# Tuning a helical minibinder against an Ogr/Delta-type zinc finger protein

The target was an Ogr/Delta-type zinc finger domain-containing protein from Sphingobacteriaceae, and the binder was a helical miniprotein of 77 residues. Every structure and binding outcome here was computed, and nothing was measured.

Target sequence: MTYNIQPEFDCRACVKCGQRPVVEQVKKLYKIKCLNKDCNNAVGGTILNFLKWNELNKPRENTNRKEDNDAIKRTA

Starting binder: SMVEEILEKFSDILEKFPASEMKDLMYDVLEEFLSPEKYRRVVRRLNRKLRRMSKKTLSDPMNVHMAATQAVQKVMN

Predicted starting complex, target first:
């Protein structure tokens, strides 16, 4: 079964397409997923894991500023 | 973890009981696992979310389950 996520819930949009995800339930398994199949973006398990979904769908930032040039020498 | 245990019990309640009974059953689970302070924080967040929902939305136990899940995760994070 598929359920809409009410707007007051803290749930980020899919980072790939920007659409709000849905909850899918099959027996005791729960999945937060993007409806756009091309995104192939989902988080699932035995609990509704909004924290993991939000962590994996953080907006992209400019994070390339630092690691490419300096990483040659020092970092794993 | 404690959060995972609480949320699994919520899932069991969702499967077995109608929406009208879920809130009280969820409160019992929360009271069993949480200190009084955390219990009150979770219940306050849950009630705030539920008050904003229509009666039609509340009649679907999944919406109550989602509200309770987020309230627990916010307090216990």
């Amino acid at each position: 079964m598929t359920y809409n996520i009410q707007p007051e819930f803290d749930c980020r949009a899919c980072v790939k397409c920007g659409q709000r995800p849905v909850v899918e339930q099959v027996k005791k398994l729960y999945k937060i997923k993007c409806l756009n199949k091309d995104c192939n973006n989902a988080v699932g398990g035995t609990i509704l894991n909004f924290l993991k979904w939000n962590e994996l769908n953080k907006p992209r930032e400019n994070t390339n500023r630092k690691e490419d040039n300096d990483a040659i020498k020092r970092t794993a | 973890s404690m959060v995972e245990e609480i949320l699994e019990k919520f899932s069991d309640i969702l499967e077995k009981f109608p929406a009208s009974e879920m809130k009280d059953l969820m409160y019992d689970v929360l009271e069993e696992f949480l200190s009084p302070e955390k219990y009150r924080r979770v219940v306050r967040r849950l009630n705030r979310k539920l008050r904003r929902m229509s009666k039609k939305t509340l009649s679907d136990p999944m919406n109550v389950h989602m509200a309770a899940t987020q309230a627990v995760q916010k307090v216990m994070n």

The starting design sat mainly on its fifth helix. There, Met62, His65, Met66, Thr69 and Gln70 covered a largely hydrophobic target surface that included Tyr3, Phe9, Tyr30, Leu48 and Phe50. The binder's first helix lay alongside, against the target's Lys28, Tyr30 and Ile47.

Each candidate made one swap in the best design so far, called the parent, and was compared with it.

## Candidate 1: Met53 to Gln

Met53, in a binder loop, rested against the target's Phe9. With Gln there, the modelled interaction became much weaker, and no reliable pose emerged. Methionine's flexible, nonpolar chain suits an aromatic neighbour, and a polar amide was probably a poor substitute.

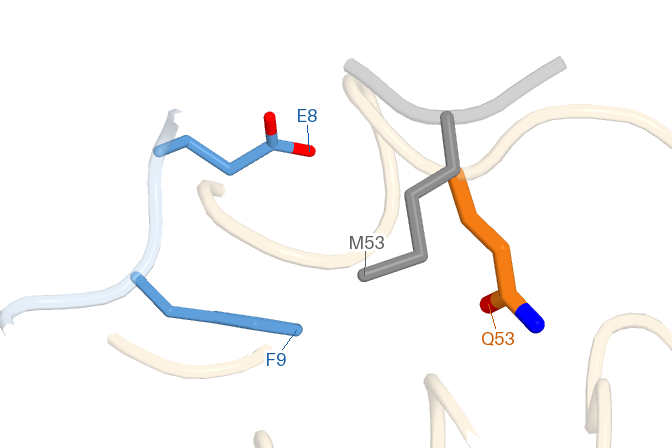
Met53 to Gln, overlaid on the parent's pose near target Glu8 and Phe9, with the old side chain gray, the new one orange and target residues blue. Here and below, any dashes link polar atoms that lie close in one sampled model; the text goes by what most predictions agree on, which may be fewer bonds.

## Candidate 2: Arg52 to Lys

Arg52, in the binder's third helix, only grazed the target's Glu8. Lys left the predicted interaction about the same. It kept both the charge and the glancing contact, and although the binder's Asp60 slipped off target Tyr3, that seemed to cost little.

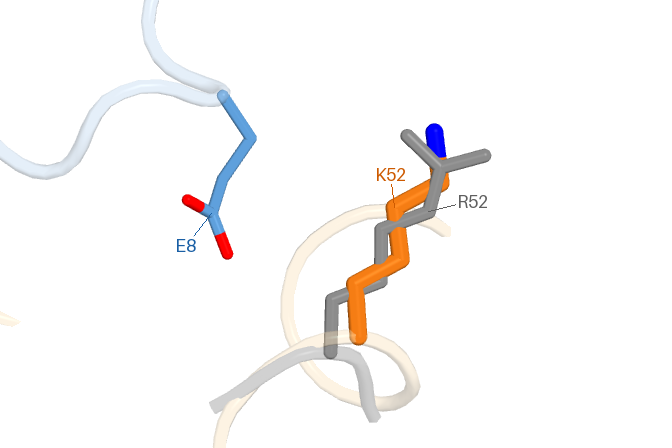
Arg52 to Lys beside the target's Glu8.

## Candidate 3: Gln70 to Arg

Gln70, in the fifth helix, touched the target's Phe9, Asp10 and Phe50 and hydrogen-bonded to the Asp10 backbone. The swap to Arg weakened the modelled interaction. The pose was too uncertain to read contacts from, but a large charged group may have been unwelcome beside the phenylalanines.

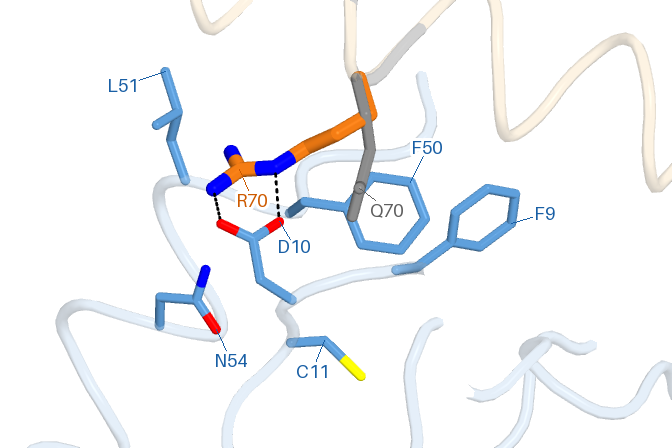
Gln70 to Arg among target residues including Phe9, Asp10 and Phe50.

## Candidate 4: Lys74 to His

Near the end of the fifth helix, Lys74 formed a salt bridge with the target's Asp10. His made no real difference to the modelled interaction. The shorter, mostly neutral side chain hardly reached Asp10, which suggests the bridge had contributed little.

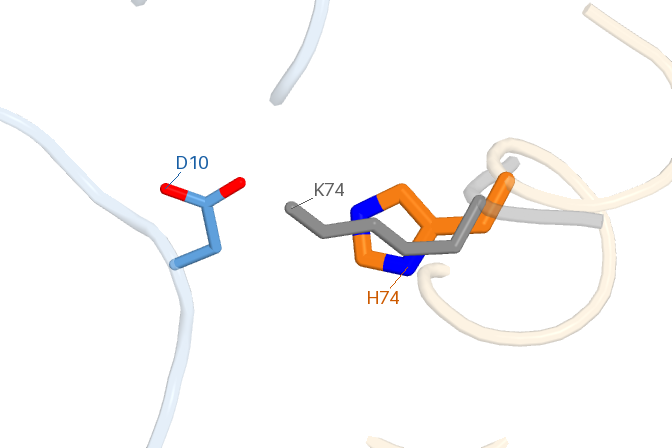
Lys74 to His beside the target's Asp10.

## Candidate 5: Val29 to Thr

Val29, in the binder's second helix, had no lasting contact with the target. The predicted interaction was essentially unchanged with Thr. This similarly shaped residue also stayed clear of the target, leaving its hydroxyl nothing to add at the interface.

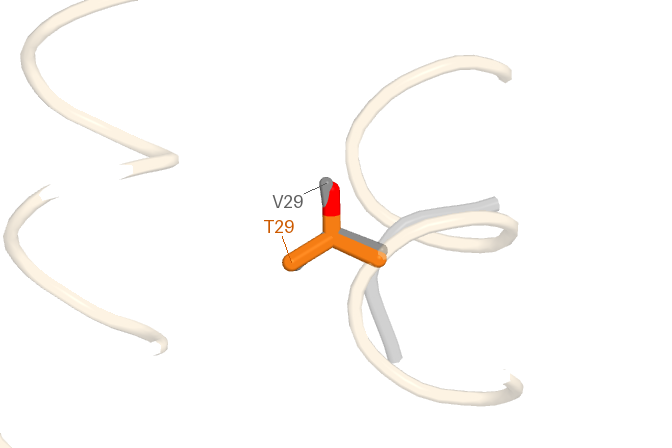
Val29 to Thr, with no target residue near enough to draw.

## Candidate 6: Gln70 to Lys

This swap again replaced the glutamine that lay against the target's Phe9, Asp10 and Phe50. The modelled interaction got weaker. Lys kept those contacts and the backbone hydrogen bond, and even added a salt bridge to Asp10, so the contacts alone did not explain the drop. As with Arg, placing a charge beside the aromatic rings may have cost more than it returned.

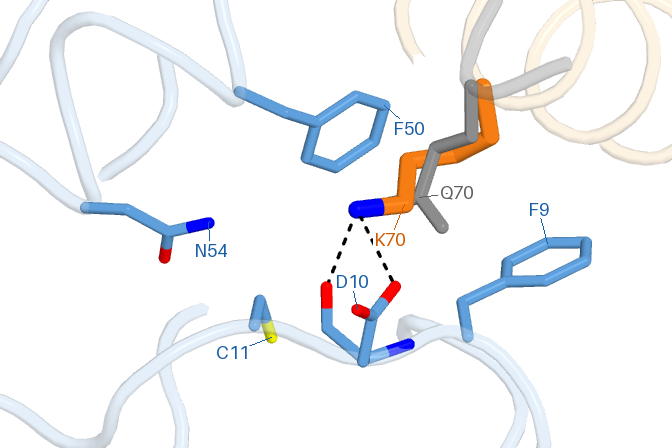
Gln70 to Lys among target residues including Phe9, Asp10 and Phe50.

## Candidate 7: Arg52 to Leu

Here the binder's Arg52, at the edge of target Glu8, gave way to an uncharged side chain. The modelled interaction held roughly steady. Leu brushed Glu8 just as lightly, while the binder's Gln73 lost its hydrogen bond to the target's Leu48 backbone. Charge at position 52 appeared dispensable.

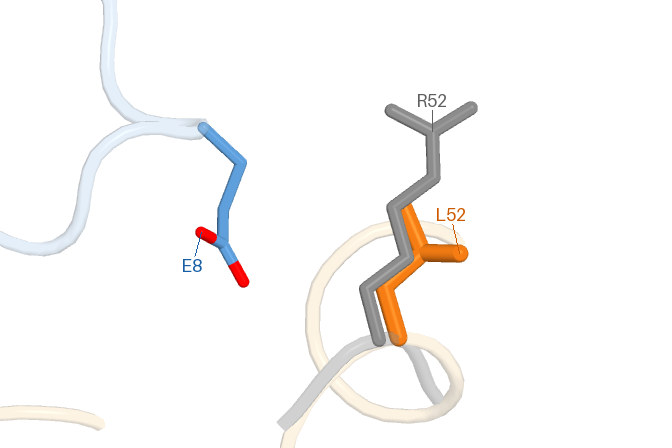
Arg52 to Leu beside the target's Glu8.

## Candidate 8: His65 to Phe

His65, in the fifth helix, lay against the target's Tyr30 and Leu48. Phe made the modelled interaction much stronger, and this candidate became the parent.

The new ring had the same partners, so the gain probably came from better chemistry: a larger, nonpolar ring suits tyrosine and leucine without burying histidine's polar nitrogens. The gain came even though binder Asp60, Met62 and Met66 lost contact with target Tyr3, Tyr30 and Ile5, respectively.

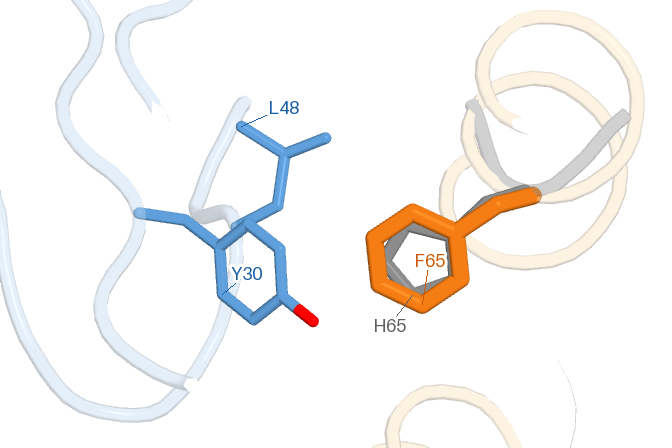
His65 to Phe against the target's Tyr30 and Leu48.

## Candidate 9: Glu15 to Leu

In the new parent, Glu15 of the first helix made a salt bridge with the target's Lys28. Swapping in Leu scarcely moved the predicted interaction. Leu still leaned on Lys28, so nonpolar contact with the lysine's carbon chain may have served about as well as the charge pair.

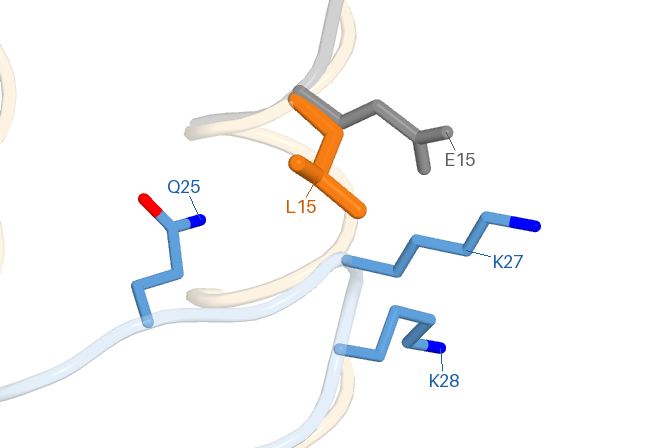
Glu15 to Leu near the target's Gln25, Lys27 and Lys28.

## Candidate 10: Gln70 to Leu

The binder's Gln70 still touched target Phe9 and Phe50 and hydrogen-bonded to the Asp10 backbone. With Leu, the modelled interaction grew stronger, and the swap was carried forward alongside Phe65.

Leu gave up Asp10 but stayed against both phenylalanines. Nearby, the binder's Asn63 met target Gln6, and its Met66 picked up target Tyr3 and Ile5. Taken with the Arg and Lys results, this suggested that the site valued hydrophobic packing above polar bonds to Asp10.

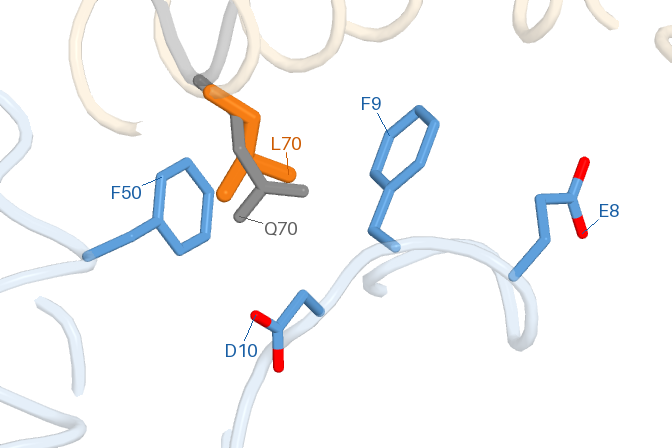
Gln70 to Leu near the target's Glu8, Phe9, Asp10 and Phe50.

## Candidate 11: Thr69 to Met

Thr69, in the fifth helix, nestled against the target's Leu48 and Phe50. Met weakened the modelled interaction sharply. It kept Leu48 but missed Phe50, and the binder's Met66 came away from target Tyr3 and Ile5. The longer side chain probably did not fit a space suited to compact threonine.

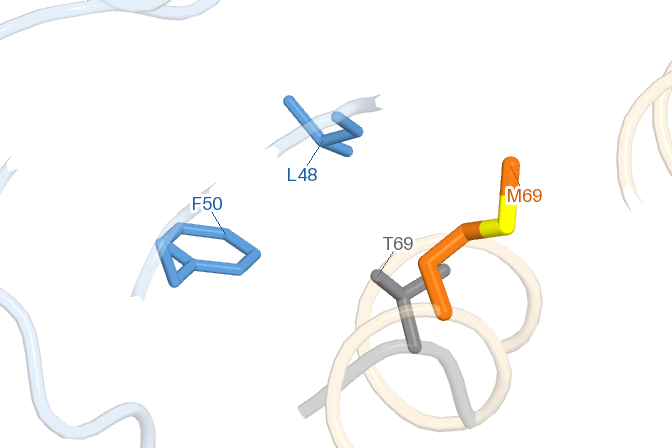
Thr69 to Met by the target's Leu48 and Phe50.

## Candidate 12: Ser11 to Phe

Ser11, in the first helix, touched the target's Tyr30 and hydrogen-bonded to it. The predicted interaction was far weaker with Phe. The ring still met Tyr30, but the hydrogen bond vanished. So did the salt bridge from binder Asp12 to target Lys28, along with the contacts of binder Leu14 and Met62 with target Tyr30 and Gln25. The added bulk likely pried this side of the interface apart.

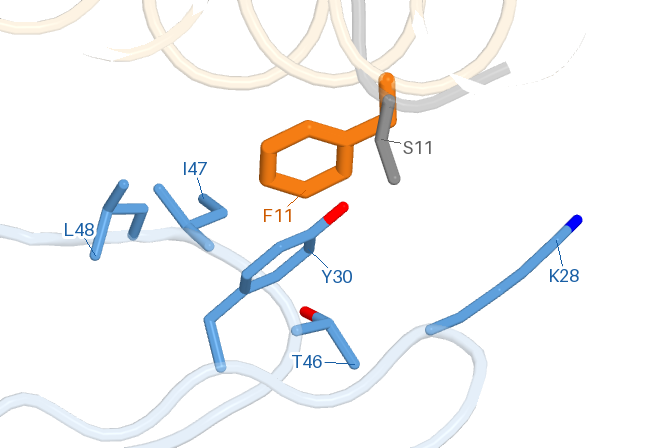
Ser11 to Phe among target residues including Lys28, Tyr30 and Ile47.

## Candidate 13: Leu14 to Ala

Leu14, a turn further along the first helix, also rested on the target's Tyr30. Trimming it to Ala left the modelled interaction much as it was. Ala made no steady contact, and the binder's Met62 lost target Gln25. Perhaps the binder's Ser11 and Phe65 already covered Tyr30 well enough.

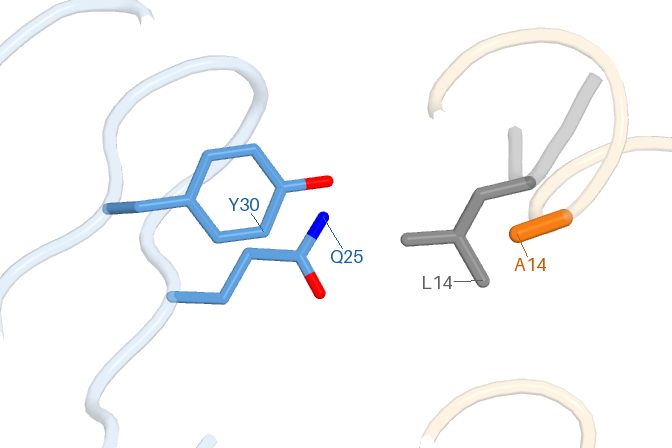
Leu14 to Ala near the target's Gln25 and Tyr30.

## Candidate 14: Met66 to Leu

Met66 reached from the fifth helix into a target pocket lined by Tyr3, Ile5, Phe9, Val23 and Phe50. Leu produced a much weaker modelled interaction. It touched Phe9, Phe50 and now Leu48, but lost Tyr3, Ile5 and Val23. Binder Leu14 and Asn63 also parted from target Tyr30 and Gln6. A shorter, branched chain apparently could not match methionine's reach.

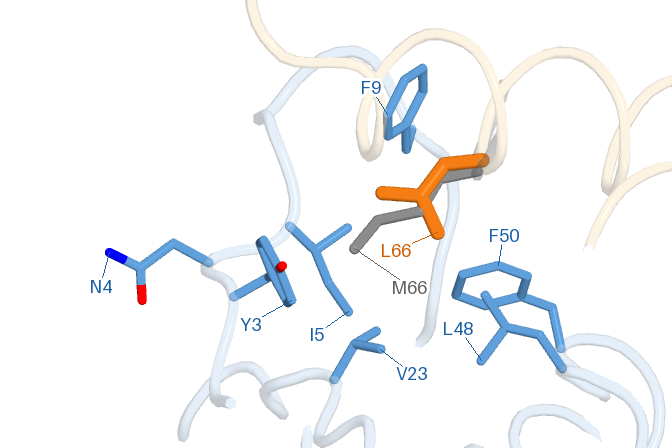
Met66 to Leu among target residues including Tyr3, Ile5, Phe9, Val23 and Phe50.

## Candidate 15: Asp60 to Ser

Asp60, in the loop before the fifth helix, only skimmed the target's Tyr3 in this parent. Ser brought no appreciable change in the predicted interaction. It made no steady target contact, and the binder's Met66 lost Tyr3 as well, suggesting that this rim of the site was forgiving.

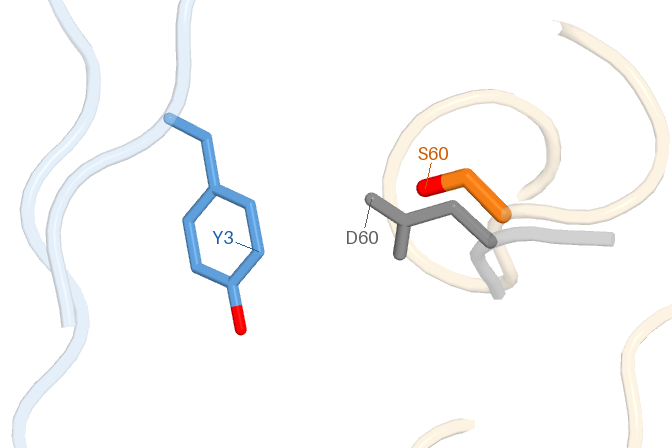
Asp60 to Ser near the target's Tyr3.

## Candidate 16: Gln73 to Ile

Gln73, late in the fifth helix, hydrogen-bonded to the target's backbone at Leu48 and Phe50 and lay against Leu51. With Ile, the modelled interaction weakened greatly. Only the Leu51 contact survived. The binder's Thr69 also lost target Leu48 and Phe50, and its Met66 lost target Tyr3. The amide had probably pinned the helix to the target loop, which a hydrocarbon side chain could not do.

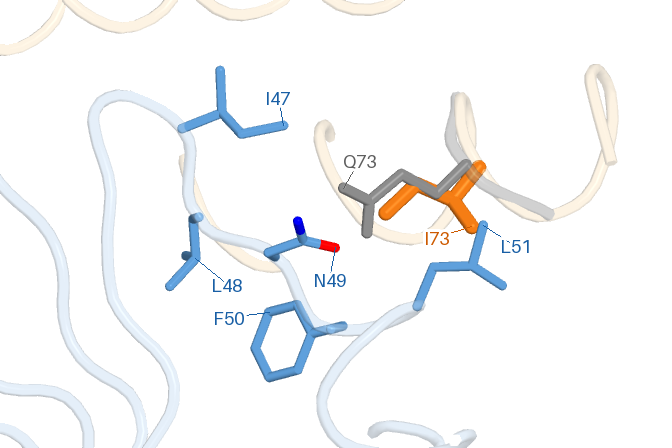
Gln73 to Ile beside the target stretch from Ile47 to Leu51.

## Candidate 17: Met66 to Ile

The binder's Met66, with its contacts to target Tyr3, Ile5, Phe9, Val23 and Phe50, was swapped for another hydrophobic residue. The modelled interaction came out weaker. Ile held on to only Phe9 and Phe50. Like Leu, it seemed to lack the length and flexibility to fill the pocket.

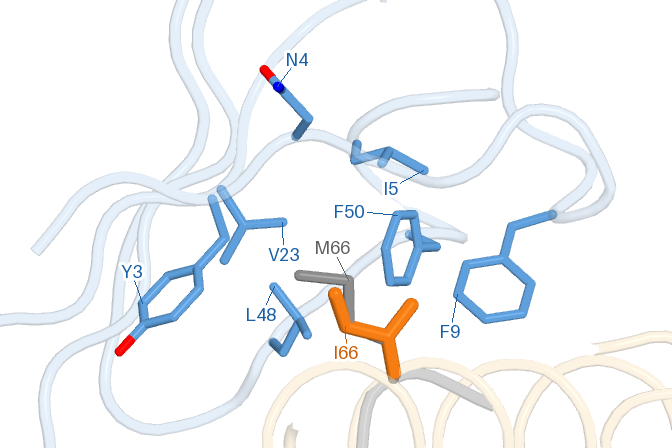
Met66 to Ile among target residues including Tyr3, Ile5, Phe9, Val23 and Phe50.

## Candidate 18: Phe65 to Ile

The binder's Phe65 spanned the target's Tyr30 and Leu48. Replacing it with Ile made the predicted interaction much weaker. Ile lost Tyr30 and hardly reached Leu48. Binder Met62 regained target Tyr30, while binder Lys74 lost its salt bridge to target Asp10. With His and Ile both inferior to Phe, the site appeared to need a side chain that was both broad and nonpolar.

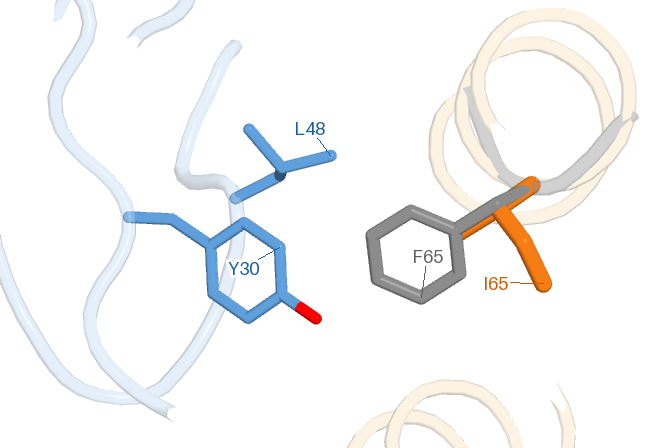
Phe65 to Ile by the target's Tyr30 and Leu48.

## Candidate 19: Lys49 to Glu

Lys49, in the third helix, leaned on the target's Phe9. Reversing its charge with Glu left the modelled interaction about level. Glu made only faint contact with target Glu8 and Phe9, so this position was probably too peripheral for its charge to matter much.

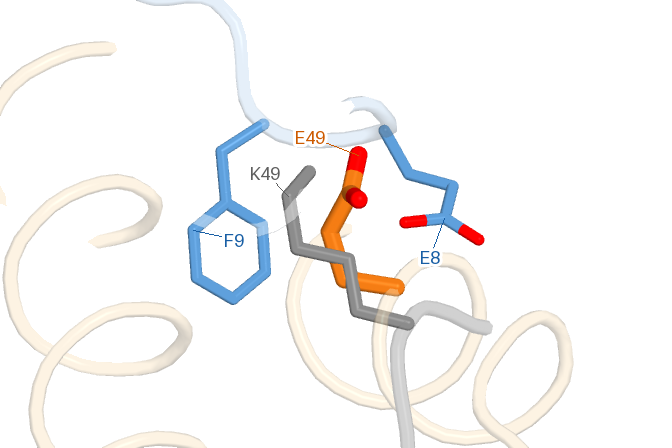
Lys49 to Glu near the target's Glu8 and Phe9.

## The resulting design

The best design was candidate 10, which combined His65 to Phe with Gln70 to Leu. Its modelled interaction was much stronger than the starting design's, and its interface was predicted with confidence.

Final binder: SMVEEILEKFSDILEKFPASEMKDLMYDVLEEFLSPEKYRRVVRRLNRKLRRMSKKTLSDPMNVFMAATLAVQKVMN

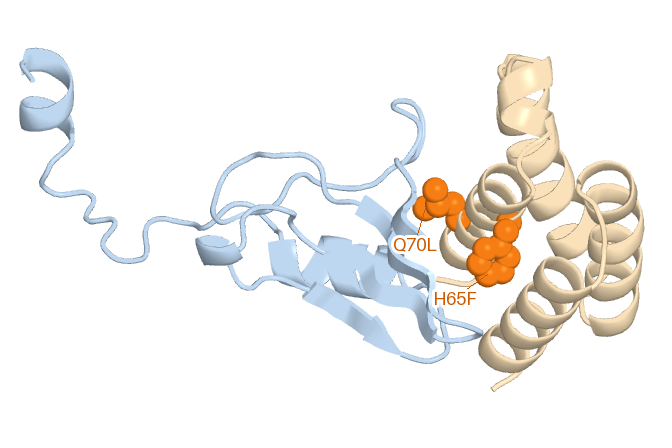
The final complex, with the target pale blue, the binder pale orange and the swapped side chains at positions 65 and 70 as orange spheres.

## What this target wants

The predictions favored a closely fitted hydrophobic face on the binder's fifth helix. That meant a nonpolar aromatic ring at 65 against target Tyr30 and Leu48, long, flexible Met at 66 in the pocket, compact Thr at 69, and Leu at 70 against target Phe9 and Phe50. Met53 in the nearby binder loop supplied further nonpolar cover for Phe9.

They also favored polar residues in specific places: binder Gln73 to bond with the target's backbone, and small Ser11 to bond with target Tyr30. Binder positions 14, 15, 29, 49, 52, 60 and 74 tolerated the swaps tried, including those that removed salt bridges.

The changes to avoid, by these predictions, were positive charge at 70, a polar amide at 53, extra bulk at 11 or 69, branched aliphatic residues at 65 or 66, and loss of the hydrogen-bonding side chain at 73.